# Mutations in a minibinder against a Chloroflexota HMA domain-containing protein

Target, an HMA domain-containing protein from Chloroflexota: MHQLIIFDIPALHCDGCIDSLKSVLENFPGISLVAGDLESLTLSVSYDESSITPEAIKLQLAAVGYVVAGTQFPNN

Starting minibinder: SPVYVFRRMEGIIAEKESEDDDNYTFLVTDKDTGETLTMKVNKNNDFATKDLDKFAADDEVKAAALGPGTDYYAGLFIKAN

Co-folded model of the target and the binder:
Amino acid sequence: MHQLIIFDIPALHCDGCIDSLKSVLENFPGISLVAGDLESLTLSVSYDESSITPEAIKLQLAAVGYVVAGTQFPNN
Amino acid sequence: SPVYVFRRMEGIIAEKESEDDDNYTFLVTDKDTGETLTMKVNKNNDFATKDLDKFAADDEVKAAALGPGTDYYAGLFIKAN
């Protein structure tokens, strides 16, 4: 059961930043897609709800310097 | 499937256990708890020390990782000074 979540990340200012976060997050079991948008400063993540939580993802992002300021759930 | 939870720690490398195409695997002893954990670190992880292959036994690390029990996937894995 995969869910899509959008994290608002104010520090997300460059293409290299998105690539670095993708390499970290896509290595975790249960994460299948990571995509960033520099215009909106957001990171979209598809994850398996039975394997990982948004809270764990947010804590890991903060640990590498990318504090999440907000979350959004798009319509199914 | 196990639920992956966040762990931040400082540890000491016990050994470099293995390597595959995607990851290095280290055994790391948590300095505070004494637990020995398996830490998988992606070879392309920009938040890890760039010379991961130069980590050796007794080196100190600072890690932030996700995992159940003793098996972790590290997001942050750097030498502690």

All structures and binding outcomes here were predictions, with no affinity measurements behind them.

## Round 1: F47S/L66Y

The calculation strongly disfavored F47S/L66Y, and the starting design remained the reference. Binder F47, in a loop, had rested against target S20, L21, V24, V64 and Y66, while L66 on strand 4 met target F28, I52, A56 and Q60. The variant could not be placed reliably. Losing a broad hydrophobic ring or crowding the second site could each have been responsible.

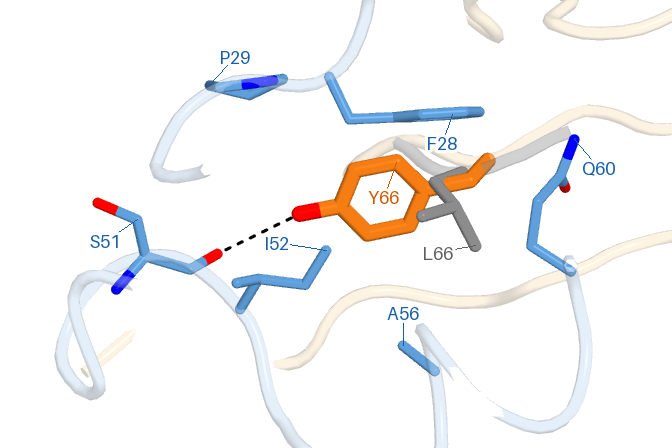
L66Y is shown near target F28, P29, S51, I52, A56 and Q60, with the old side chain gray, the new one orange and target residues blue. Here and below, any dashes link polar atoms that lie close in one sampled model; the text follows the consensus of the predictions, so the two can differ.

## Round 2: Y73M

Y73M, on strand 5, had a neutral predicted effect and was not kept. The tyrosine had spanned target N27, F28 and P29, whereas methionine reached only F28, and binder N23 lost its hydrogen bond to target N27. A flexible hydrophobic chain apparently sufficed here.

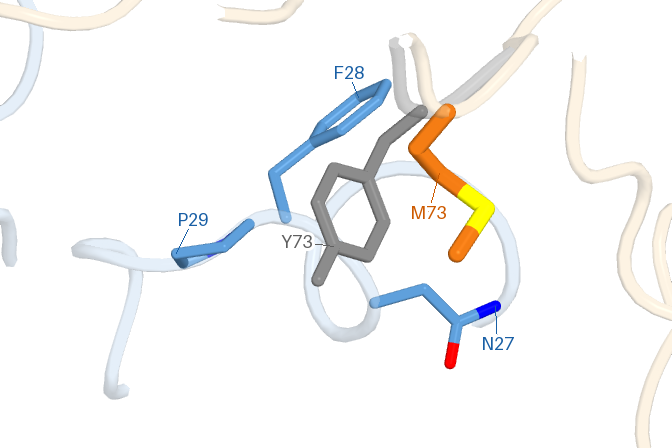
Y73M is shown with target N27, F28 and P29.

## Round 3: R8Y

The modelled interaction was essentially unchanged by R8Y, so the reference stood. Arginine on strand 1 had leaned against target A63, and tyrosine found no lasting partner, suggesting that this contact contributed little.

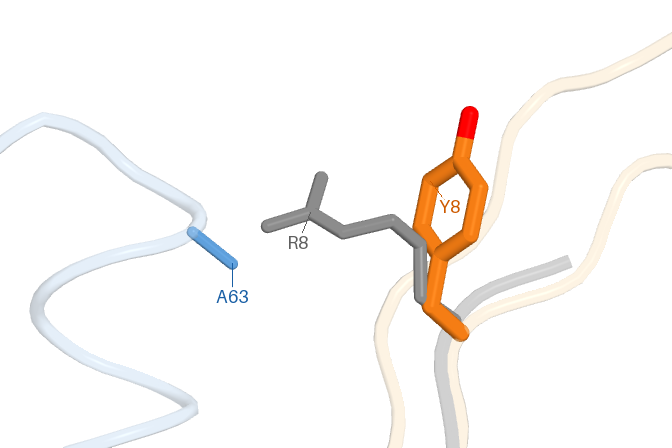
R8Y is shown beside target A63.

## Round 4: F47W/L76K

F47W/L76K had a large negative predicted effect and was discarded. Binder F47 and L76, the latter on strand 5, had both touched target V64, but no dependable binding geometry emerged for the variant. Tryptophan may have been too bulky, or lysine's charge unsuited to a nonpolar neighbor.

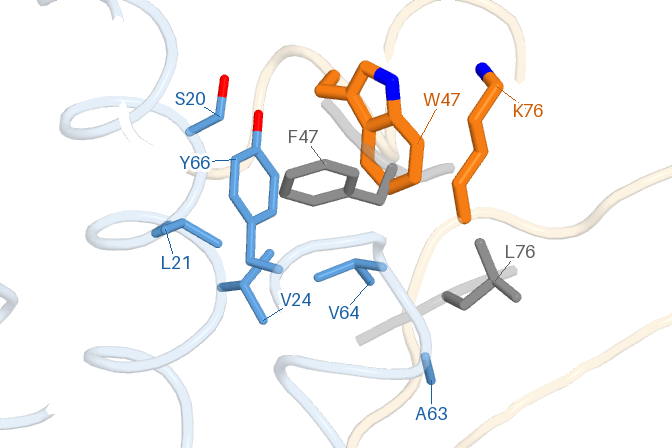
F47W/L76K is overlaid on the earlier pose, with target S20, L21, V24, A63, V64 and Y66.

## Round 5: N42K

With N42K, on strand 3, the modelled interaction got stronger, and this variant became the reference. Asparagine had touched and hydrogen-bonded to target N27. Lysine gave up that bond but lay along both S23 and N27, its longer chain perhaps covering more of the target helix.

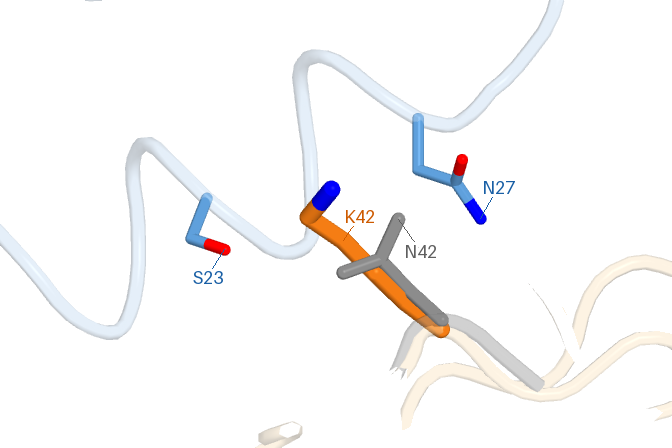
N42K is shown with target S23 and N27.

## Round 6: N23T

The calculation disfavored N23T, on strand 2, and asparagine was retained. Its amide had hydrogen-bonded to target N27, which the shorter threonine did not engage. Binder K42 also lost contact with target S23, so the cost may have extended beyond the missing bond.

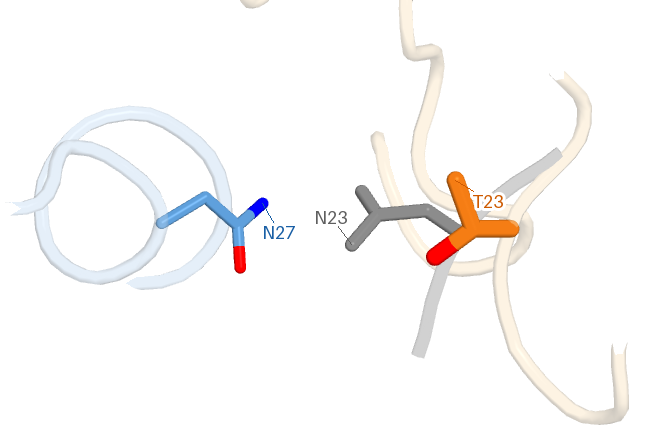
N23T is shown near target N27.

## Round 7: F47T/G75L

The modelled interaction became much weaker with F47T/G75L, which was dropped, and the binder's placement was uncertain. Threonine removed the loop's aromatic ring. On strand 5, glycine had grazed target V24, F28, Q60 and V64, possibly leaving no room for leucine. The two effects could not be separated.

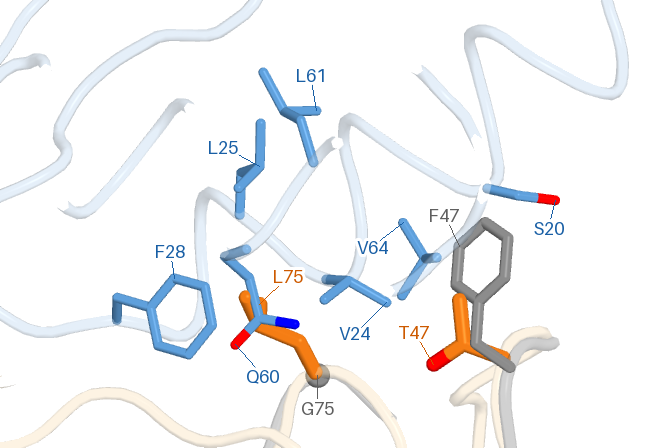
F47T/G75L is overlaid on the earlier pose, with target S20, V24, L25, F28, Q60, L61 and V64.

## Round 8: A74G

The predicted effect of A74G was negative, so alanine stayed. Both residues only brushed target F28, although binder Y4 lost a contact with target I52. Direct contacts explained little; glycine's flexibility may have loosened strand 5.

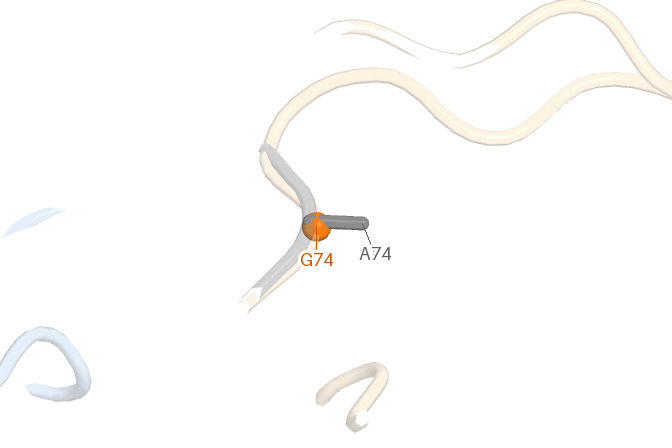
A74G is shown with no target residue close enough to draw.

## Round 9: P68A/Y73W

P68A/Y73W was favored by the calculation and joined K42 in the new reference. Binder position 68, on strand 4, had no persistent target contact before or after. W73 kept target F28 and P29 but released N27, while binder F6 gained target A56 and binder Y4 lost I52. The larger indole plausibly suited the two target rings, though removing proline could also have helped.

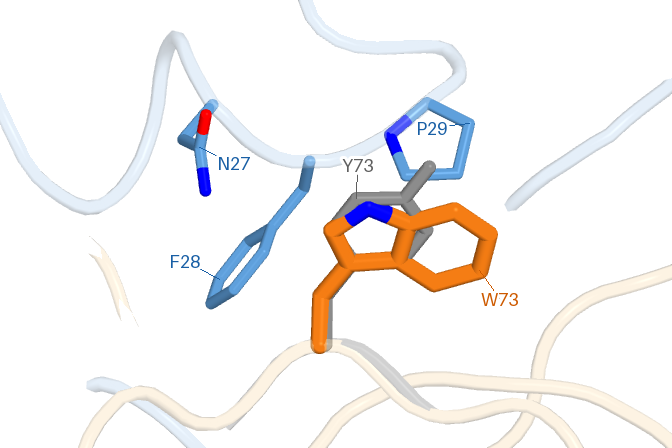
Y73W is shown with target N27, F28 and P29.

## Round 10: K40Y/N44D

K40Y/N44D left predicted binding about level and was not adopted. Binder position 40, on strand 3, engaged the target with neither side chain. In the nearby loop, D44 turned a glancing contact with target S23 into a hydrogen bond, and binder K42 also bonded to S23. Competition from water may have limited the value of these bonds.

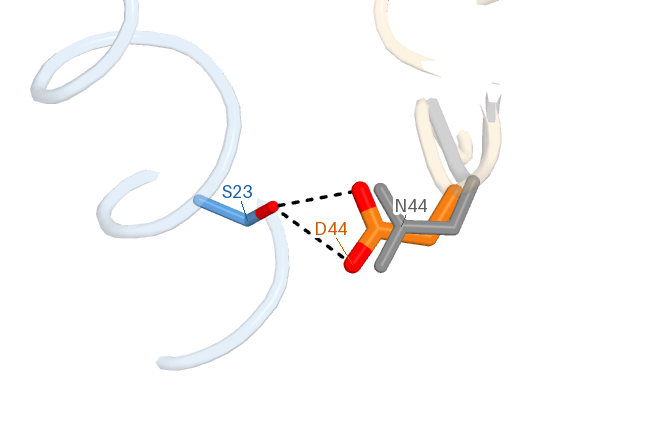
N44D is shown with target S23.

## Round 11: F6I

F6I, on strand 1, sharply weakened the modelled interaction and was rejected. Phenylalanine had covered target A56, L59, Q60 and A63, while isoleucine retained only L59 and Q60. Binder K42 and N45 also lost target S23 and V24, respectively. The smaller, branched side chain apparently could not span this helical face.

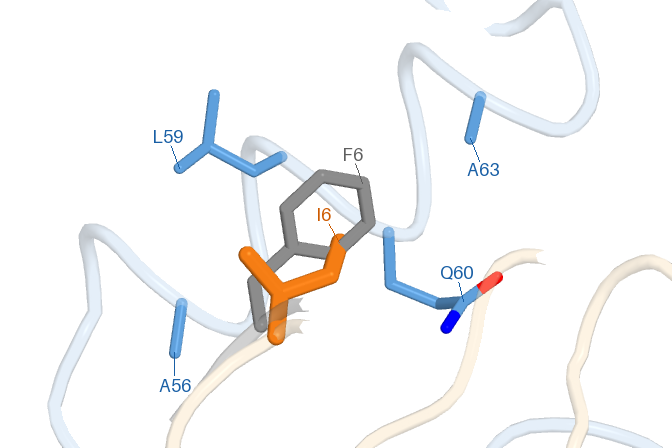
F6I is shown with target A56, L59, Q60 and A63.

## Round 12: A64M

The calculation strongly disfavored A64M, on strand 4, leaving the reference unchanged. The alanine backbone had hydrogen-bonded to target Q60. Methionine instead touched target A63, and binder N45 lost target V24. Its bulk probably displaced the strand from its bonding position.

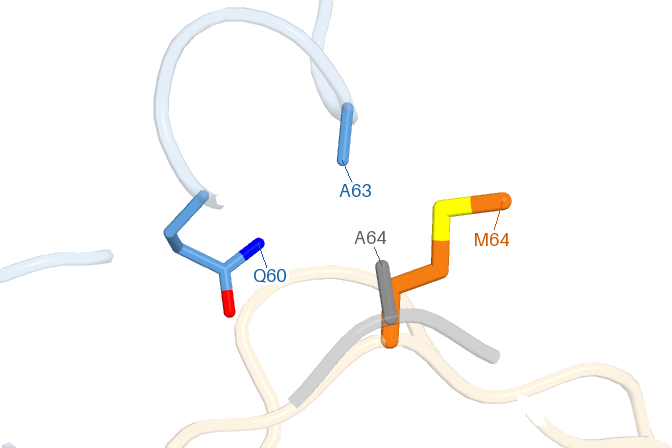
A64M is shown with target Q60 and A63.

## Round 13: A64S/L66V

A64S/L66V, both on strand 4, made little predicted difference and was set aside. The small serine still hydrogen-bonded to target Q60. Valine kept target F28 but exchanged A56 and Q60 for I52, and binder K42 switched from resting against target S23 to bonding with it. Conserving size at one site and hydrophobicity at the other seemed sufficient.

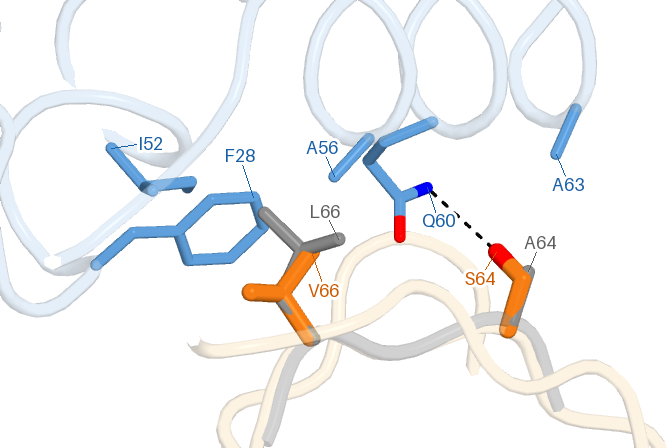
A64S/L66V is shown with target F28, I52, A56, Q60 and A63.

## Round 14: R8W/F47M

R8W/F47M had a negative predicted effect and was not carried forward. Binder W8 lost arginine's marginal contact with target A63. M47 kept target S20, L21 and Y66 and added C17, but released V24 and V64, while binder D46 no longer lay against S20. Since R8Y had been neutral, poorer coverage of the valines was the likelier, though unisolated, cause.

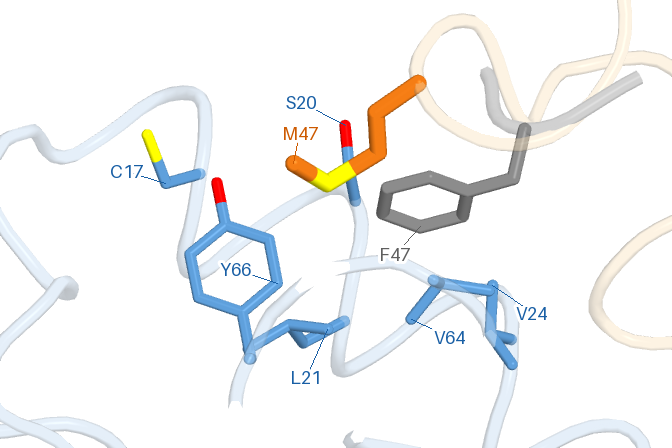
F47M is shown with target C17, S20, L21, V24, V64 and Y66.

## Round 15: A65L

The calculation was indifferent to A65L, on strand 4, and the reference was kept. A backbone hydrogen bond to target Q60 gave way to a faint contact, while binder K42 traded its packing against target S23 for a hydrogen bond. This position seemed more tolerant of bulk than binder position 64.

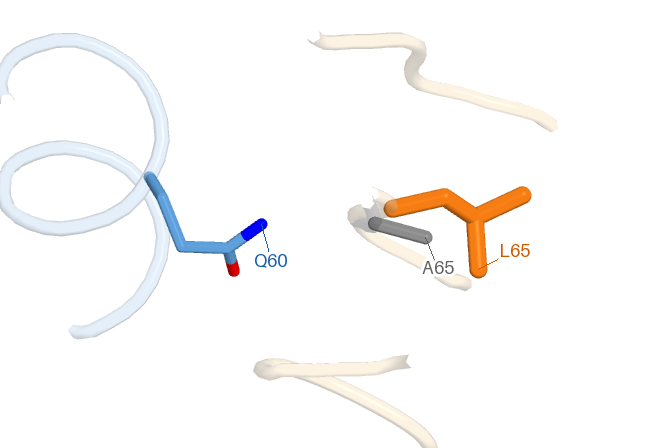
A65L is shown beside target Q60.

## Round 16: F6L/W73L

The modelled interaction got weaker with F6L/W73L, which was not retained. Binder L6 held target A56, L59 and Q60 but missed A63, and L73 exchanged target P29 for N27. New contacts, including a backbone bond between binder V3 and target S50, accompanied losses from binder N23, K42 and N45. Two leucines apparently replaced the flat aromatic surfaces imperfectly.

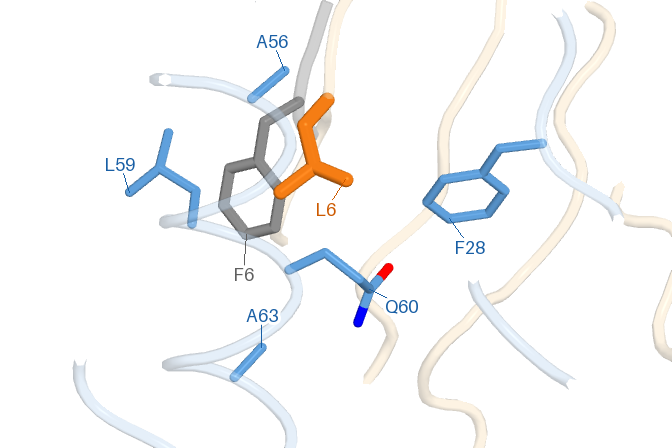
F6L is shown with target F28, A56, L59, Q60 and A63.

## Round 17: L66T/W73M

The predicted effect of L66T/W73M was strongly negative, and the reference stayed in place. Binder T66 kept target F28 but lost A56 and Q60, while M73 traded target P29 for N27. Binder N23 lost its bond to N27, and K42 its contact with target S23. Valine and methionine had been tolerated at these sites in other combinations, so threonine's polarity, or thinning both contacts around F28 together, may have mattered.

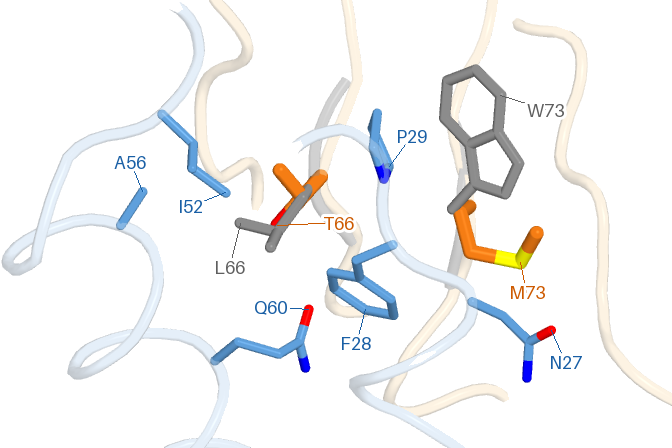
L66T/W73M is shown with target N27, F28, P29, I52, A56 and Q60.

## The resulting design and the target's preferences

The best design overall carried N42K/P68A/Y73W. It was strongly favored over the start by the calculation, and its interface was modelled with confidence.

Final sequence: SPVYVFRRMEGIIAEKESEDDDNYTFLVTDKDTGETLTMKVKKNNDFATKDLDKFAADDEVKAAALGAGTDYWAGLFIKAN

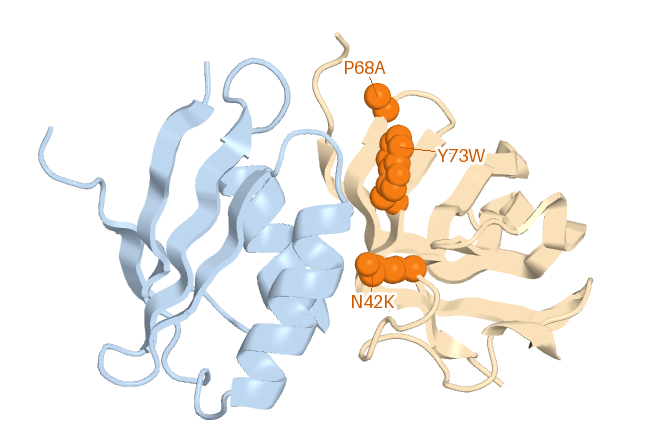
The final complex shows the target in pale blue, the binder in pale orange and the changed side chains as orange spheres.

The predictions favored a hydrophobic core built on binder F6, against target A56, L59, Q60 and A63, and binder F47, against target S20, L21, V24, V64 and Y66. Every variant replacing either ring was disfavored, although only F6I was tested alone. Around target F28 and P29, they favored a nonpolar residue at binder position 66 and tryptophan at 73, the latter tested together with P68A.

At the polar edge, the calculation preferred binder N23 and K42 beside target N27, and a small residue at binder position 64 that preserved hydrogen bonding to target Q60. Binder Y4 and D46, never mutated, supplied further bonds to target S51 and S20. Positions 8 and 65 of the binder tolerated change, and extra bonds to target S23 brought no evident gain. The predictions argued against bulk at binder position 64 and glycine at 74 and, less certainly because the mutations were paired, against threonine at 66, leucine at 75 and lysine at 76.